# Nanobody substitutions at the surface of YgiN

The target is the quinol monooxygenase YgiN from Bacteroidota, possibly a single domain of the full protein.

Target sequence: MKAVKVTYTVAREFAEKNNQNIQAFLEEVKAIGDHGMRYHVFLAEDGKTFTHLSIYNNDASQKRFLALKTFLTFQQQRDENLESEPRIEALNLLHTSHAVFN

The binder is a 121-residue nanobody, numbered sequentially rather than by an antibody scheme.

Starting sequence: QVQLVESGGGLVQAGGSLRLSCTASGYISSLHRIAWYRQAPGKERELVAAISKKGTTRYADSVKGRFTISRDNTKNTVSLQMDSLKPEDTAVYYCNARKMFPGDFFTKSFWGQGTQVTVSS

The site centres on the target's helical stretch from Q75 to N81 and the loop after it, a region rich in acidic residues (D79, E80, E83 and E85). Nearby lie helical L66 and the strand residues V4, V6, Y56 and I88.

All structures and effects on binding described here are computed estimates, and none was measured. Each design was made from the running best, initially the starting nanobody, and compared with it. Substituted residues always belong to the binder.

## Design 1: K54→S + M100→L + F105→Y

K54 in CDR2 only grazed the target's E80. In CDR3, M100 brushed the target's L72, Q75 and Q76, while F105 rested on L66. The combination was predicted to be tolerated, with little change, and was not kept. S54 stayed peripheral, L100 packed against Q75 and Q76, and Y105 shifted to V4 and Q62, apparently trading contacts of similar value.

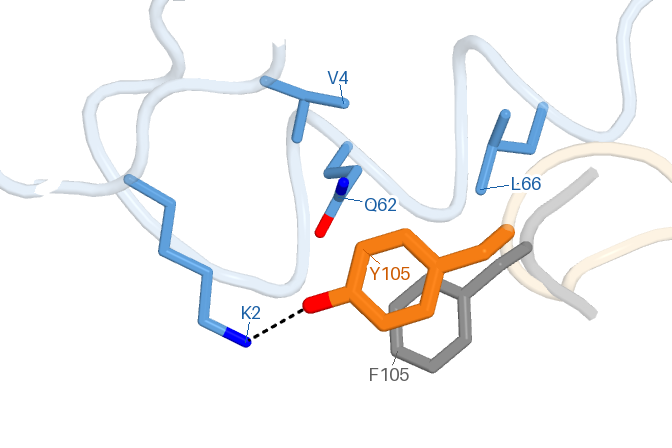
F105→Y near the target's V4, Q62 and L66, with the old side chain gray, the new one orange and target residues blue. Throughout, dashed lines are the polar contacts of just the one model drawn; the description keeps to bonds found in a majority of the models.

## Design 2: S52→R + N96→K

S52 in CDR2 lay against the target's E80, and N96 in CDR3 against E85. The pair was predicted to be damaging and was dropped. The nanobody could no longer be placed reliably. Positive charges look attractive beside glutamates, but these longer side chains may have lacked room.

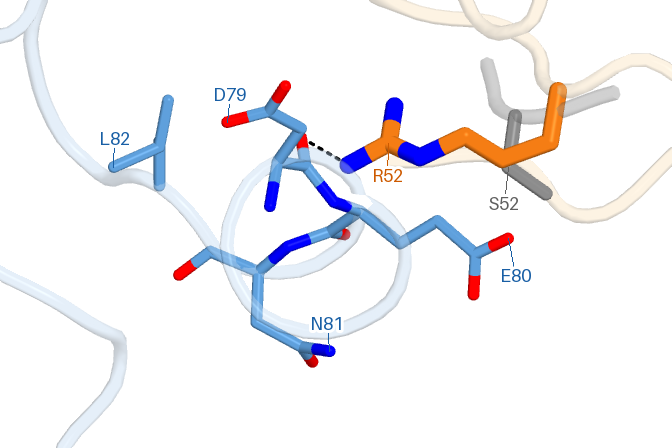
S52→R beside the target's D79, E80, N81 and L82.

## Design 3: N96→K

This design changed only N96, the neighbour of the target's E85. Lysine alone was predicted to be damaging and was discarded. Its binding geometry was uncertain. The binder's R33, Y37, R98 and S109 already surrounded E85, so another long cation may have crowded the group.

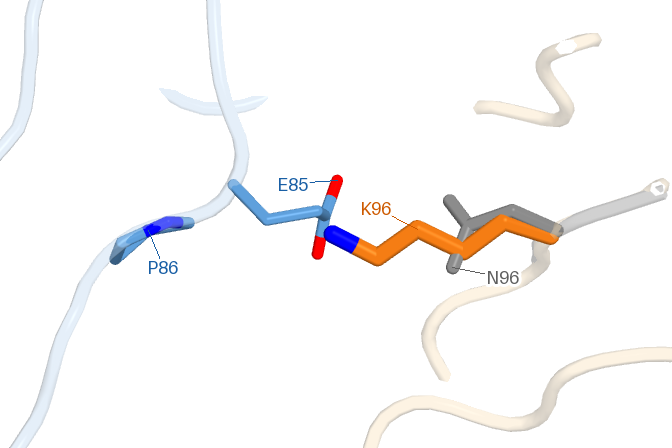
N96→K laid onto the earlier design's pose, near the target's E85 and P86.

## Design 4: M100→L + F105→Y

With K54 left in place, this design replaced M100, loosely near the target's L72, Q75 and Q76, and F105, which touched L66. The prediction was again a tolerated, essentially neutral change, so the starting nanobody remained the running best. L100 met Q75 and Q76, and Y105 reached V4, Q62 and L66. Framework Y37 lost its packing on E85, perhaps offsetting those gains.

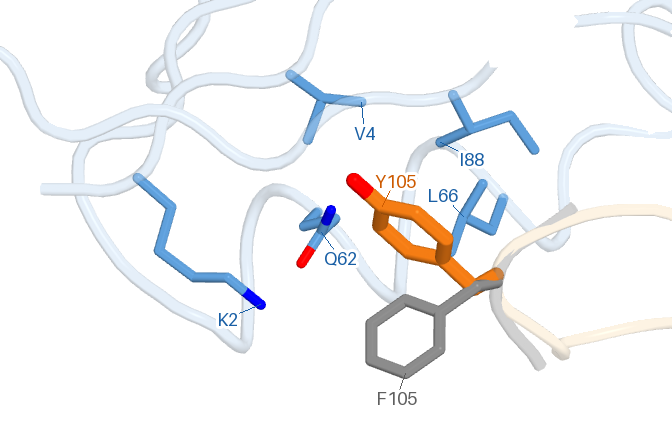
F105→Y among the target's V4, Q62, L66 and I88.

## Design 5: R33→W + F106→P + S109→R

R33 in CDR1 hydrogen-bonded to the backbone of the target's D79 and L82 and formed a salt bridge with E85. In CDR3, F106 skimmed L66 and Q75, and S109 hydrogen-bonded to E85. Together the substitutions were predicted to be damaging and were rejected. No dependable complex emerged. Tryptophan cannot reproduce arginine's charge and spread of hydrogen bonds, but the rigid proline or bulky R109 could also have been responsible.

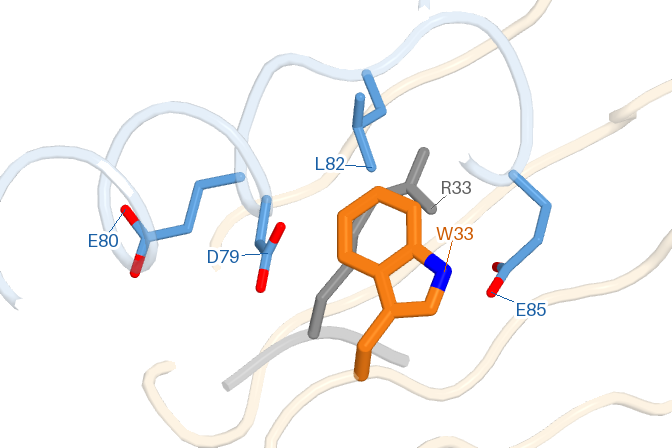
R33→W near the target's D79, E80, L82 and E85.

## Design 6: H32→T + N96→H + M100→Y

H32 in CDR1 leaned on the target's Q76, N96 touched E85, and M100 lay lightly along L72, Q75 and Q76. This set, predicted to be damaging, was left behind. Its placement was unresolved. Histidine at 96 would fit the crowding suggested for lysine, though the effects cannot be separated.

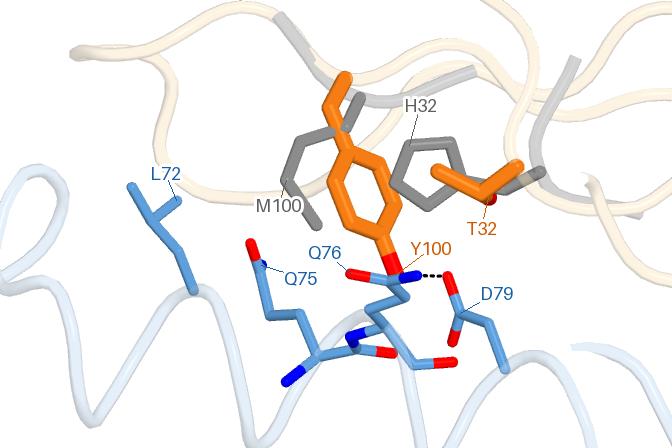
M100→Y and H32→T alongside the target's L72, Q75, Q76 and D79.

## Design 7: R98→S

R98 in CDR3 formed salt bridges with the target's D79 and E85 and packed on P86, while sitting near the like-charged R78. Serine was predicted to be damaging, and arginine stayed. The variant had no trustworthy pose. Bridging the acidic residues probably mattered more than any repulsion from R78.

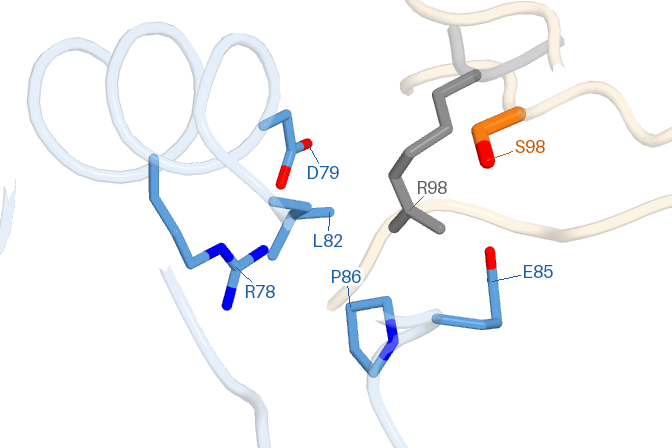
R98→S amid the target's R78, D79, L82, E85 and P86.

## Design 8: S52→Y

The small S52 sat directly against the target's E80. A damaging effect was predicted for tyrosine, which was not retained. The docking became uncertain, suggesting that, as with arginine, the space was too tight for a large side chain.

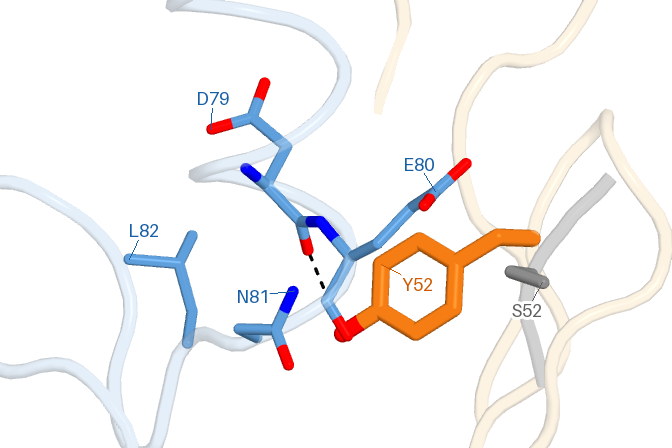
S52→Y next to the target's D79, E80, N81 and L82.

## Design 9: T107→S

T107 in CDR3 hydrogen-bonded to the target's D79. Serine was predicted to be strongly advantageous, and this design became the running best.

S107 kept the bond to D79, added hydrogen bonds to Q75 and R78, and also engaged Q75 through backbone bonding and packing. Elsewhere in the loop, P102 met the target's L72 and G103 made a backbone-to-backbone hydrogen bond with L66, while F105 drew away from L66. Removing threonine's methyl group while keeping the hydroxyl probably let CDR3 settle closer to the helix.

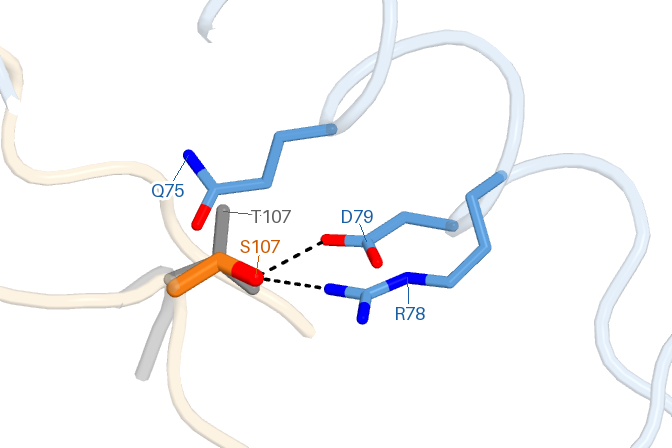
T107→S by the target's Q75, R78 and D79.

## Design 10: R98→K + F105→P + S107→G

R98 bridged the target's D79 and E85, F105 now only grazed L66, and S107 bonded to Q75, R78 and D79. The three substitutions were predicted to be severely damaging and were abandoned. No convincing arrangement remained. Lysine lacks arginine's broad hydrogen-bonding head, glycine has no hydroxyl, and proline constrains the loop, so any of them might have contributed.

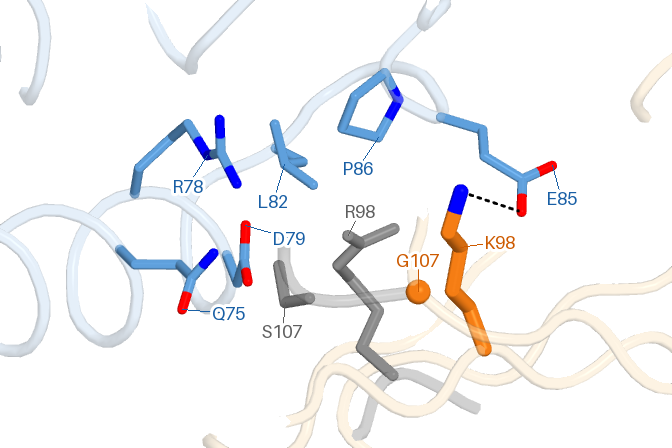
R98→K and S107→G with the target's Q75, R78, D79, L82, E85 and P86.

## Design 11: S52→D

S52 still rested on the target's E80. Aspartate there was predicted to be very damaging and was not adopted. D52 placed a negative charge close to E80, and the binder's Y37 and N96 lost their packing on E85. Repulsion is the likely cause. Taken with arginine and tyrosine, this suggests that position 52 suits a small, uncharged residue.

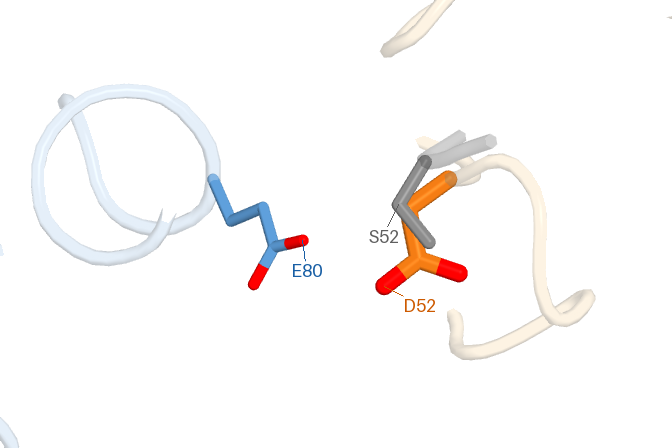
S52→D beside the target's E80.

## Design 12: H32→L + R58→L + F105→Y

H32 now packed on the target's Q76, D79 and E80 and hydrogen-bonded to the Q76 backbone. R58 in CDR2 formed a salt bridge with E13 and a hydrogen bond with N81, while F105 was barely in reach of L66. The prediction for this trio was strongly damaging, leaving design 9 as the running best. The complex was poorly defined. Polar bonds were removed from two loops at once, but no single substitution could be blamed.

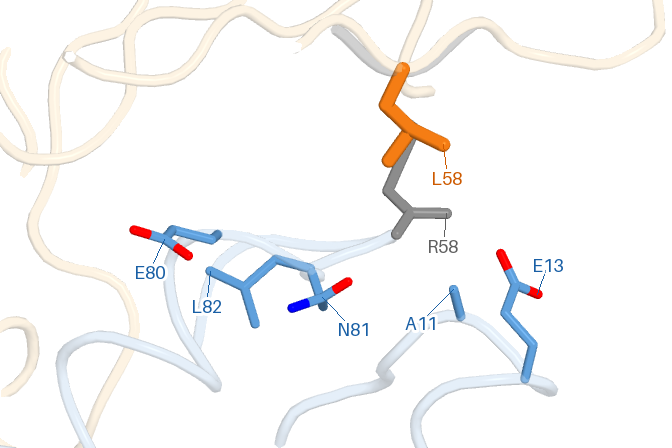
R58→L laid onto the earlier design's pose, near the target's A11, E13, E80, N81 and L82.

## Design 13: H32→L + D104→G

H32 contacted the target's Q76, D79 and E80, and D104 in CDR3 formed a salt bridge with K63. This pairing was predicted to be advantageous and took over as the running best.

L32 preserved histidine's packing without its hydrogen bond. G104 gave up the salt bridge but made a backbone hydrogen bond to Q75. The binder's R33 shifted a hydrogen bond from the D79 backbone to that of E80, R58 gained contact with A11, and Y37 let go of E85. Glycine's flexibility may have helped CDR3 follow the helix, although neither substitution was tested alone. Leucine at 32 was evidently acceptable in this setting.

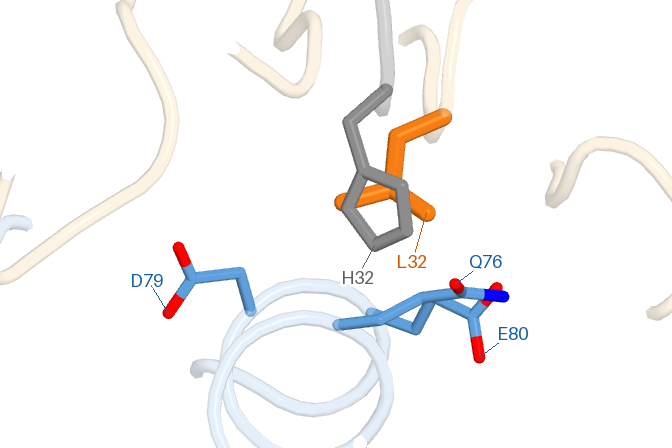
H32→L against the target's Q76, D79 and E80.

## Design 14: R58→L + F101→R + F106→T

R58 touched the target's A11 and bonded to E13 and N81. In CDR3, F101 brushed Q75, and F106 by now packed against V6, Y8, R78, P86 and I88. The combination was predicted to be advantageous and was carried forward as the running best.

L58 packed on A11 and N81, R101 remained marginal, and T106 touched only P86 and I88. These reduced contacts do not explain the gain. One possibility is that the smaller T106 left room for the binder's F105, which in this design lay against V6 and its neighbours. Since both leucines from design 12 were now present, that earlier result probably depended on their context.

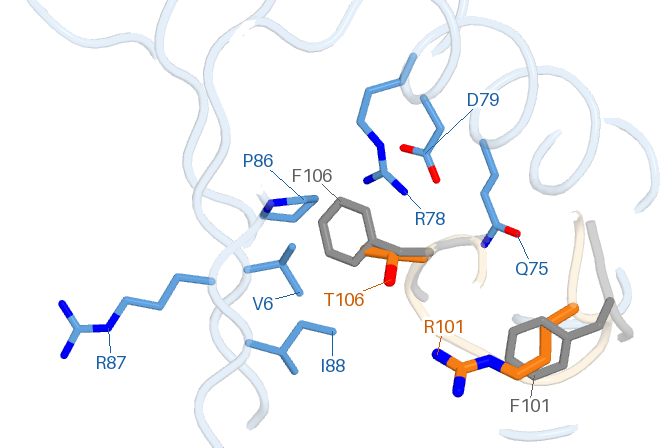
F106→T and F101→R with the target's V6, Q75, R78, D79, P86 and I88.

## Design 15: F105→Q

F105 nestled among the target's V4, V6, Y56, Q62 and L66, with backbone hydrogen bonds to Q75 and R78. Glutamine was predicted to be damaging, so phenylalanine stayed. Q105 kept the backbone bonds and touched V4, V6 and I88, but lost Y56, Q62 and L66. A flexible polar side chain probably filled this largely hydrophobic pocket less well than a ring.

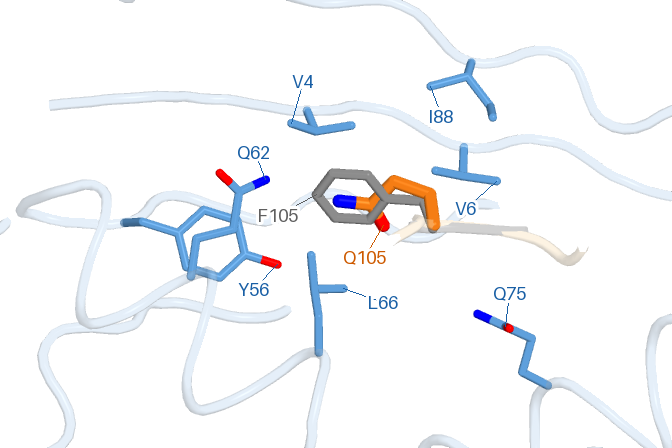
F105→Q among the target's V4, V6, Y56, Q62, L66 and I88.

## Design 16: G104→Q + F105→Y + T106→V

G104 made a backbone hydrogen bond to the target's Q75, F105 occupied the pocket, and T106 lay on P86 and I88. These substitutions were predicted to be tolerated, with no clear net change, and were not kept.

Q104 and V106 preserved their predecessors' contacts, so glycine was not essential here. Y105 retained most of the ring packing and added hydrogen bonds to Y56 and Q62. Those gains may have been cancelled as the binder's R98 lost its salt bridge with D79 and framework W111 left E85.

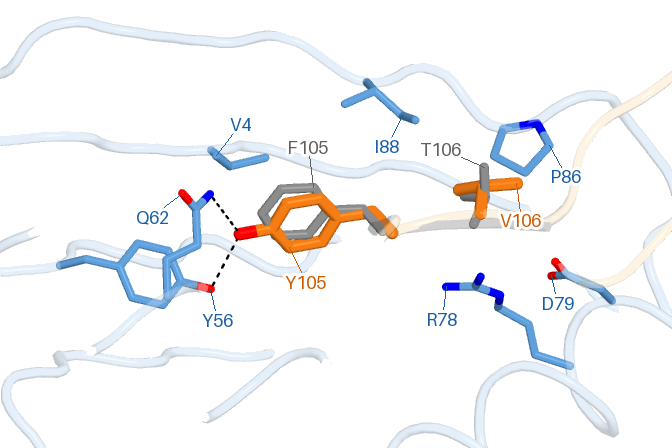
F105→Y and T106→V near the target's V4, Y56, Q62, P86 and I88.

## Design 17: R33→Y + F105→K + T106→I

R33 hydrogen-bonded to the backbone of the target's E80 and L82, F105 filled the pocket, and T106 contacted P86 and I88. Predicted to be severely damaging, this set was rejected. It yielded no reliable binding mode. Losing arginine's bonds and putting a charge where the ring had been are both plausible causes.

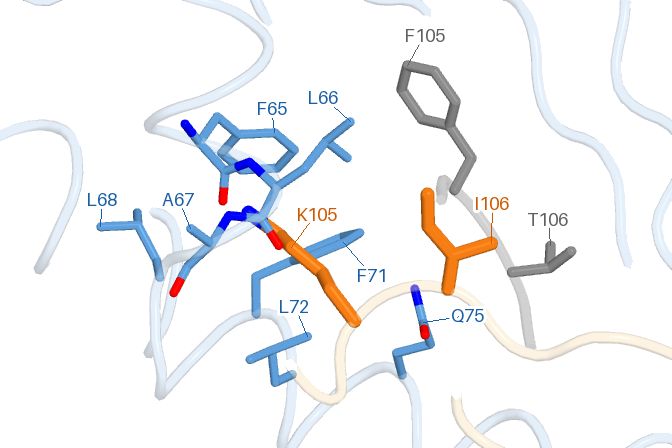
F105→K and T106→I laid onto the earlier design's pose, with the target's F65, L66, F71, L72 and Q75.

## Design 18: L32→F + R33→L

L32 packed on the target's Q76, D79 and E80, beside R33 and its bonds to the E80 and L82 backbone. The pair was predicted to be highly damaging and was discarded. Its position on the target was unclear. Leucine's side chain cannot donate hydrogen bonds, and phenylalanine may have been too bulky.

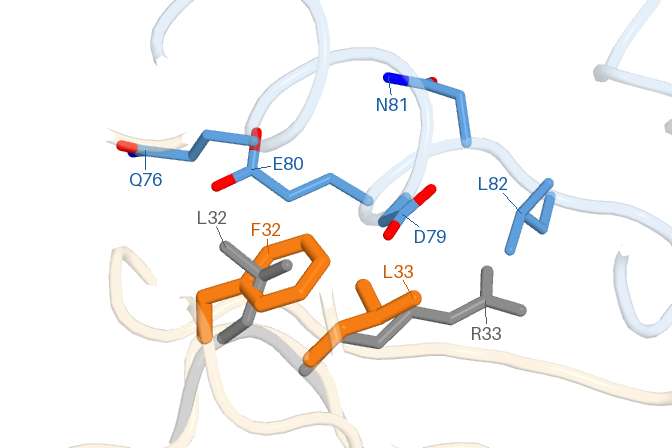
R33→L and L32→F laid onto the earlier design's pose, by the target's Q76, D79, E80, N81 and L82.

## The overall best design

Design 14 was the overall best, carrying H32→L + R58→L + F101→R + D104→G + F106→T + T107→S. It was predicted to be a large improvement on the starting nanobody, with a confidently modelled interface.

Final sequence: QVQLVESGGGLVQAGGSLRLSCTASGYISSLLRIAWYRQAPGKERELVAAISKKGTTLYADSVKGRFTISRDNTKNTVSLQMDSLKPEDTAVYYCNARKMRPGGFTSKSFWGQGTQVTVSS

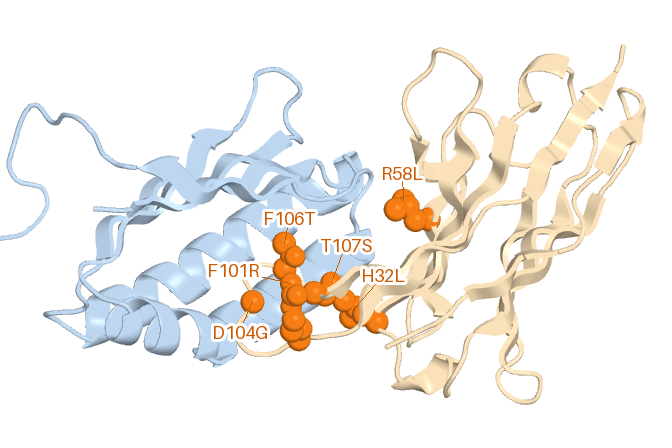
The final complex, with the target pale blue, the binder pale orange and side chains that differ from the start as orange spheres.

## What this target wants from a binder

Along the acidic stretch, the predictions favor well-placed arginines. The binder's R98 bridged the target's D79 and E85, while R33 held the E80 and L82 backbone. Every design replacing either was predicted to be damaging, though R33 was never changed alone. The binder's S109 and W111 also engaged E85, and L47 covered E83.

In CDR3, the predictions favor serine at 107 beside the target's D79, the clearest gain from a single substitution. They also favor an aromatic ring at 105, phenylalanine or tyrosine, in the pocket around the target's V4, V6, Y56 and L66. Threonine or valine suited 106, over P86 and I88. Leucines at 32 and 58 supplied packing at the edges, but only in some combinations.

The predictions argue against bulk or negative charge at 52, lysine at 96, and replacing the ring at 105 with a flexible polar side chain. Even on this acidic surface, adding positive charge was not enough, and the favored side chains appeared to be those that also fitted the available space.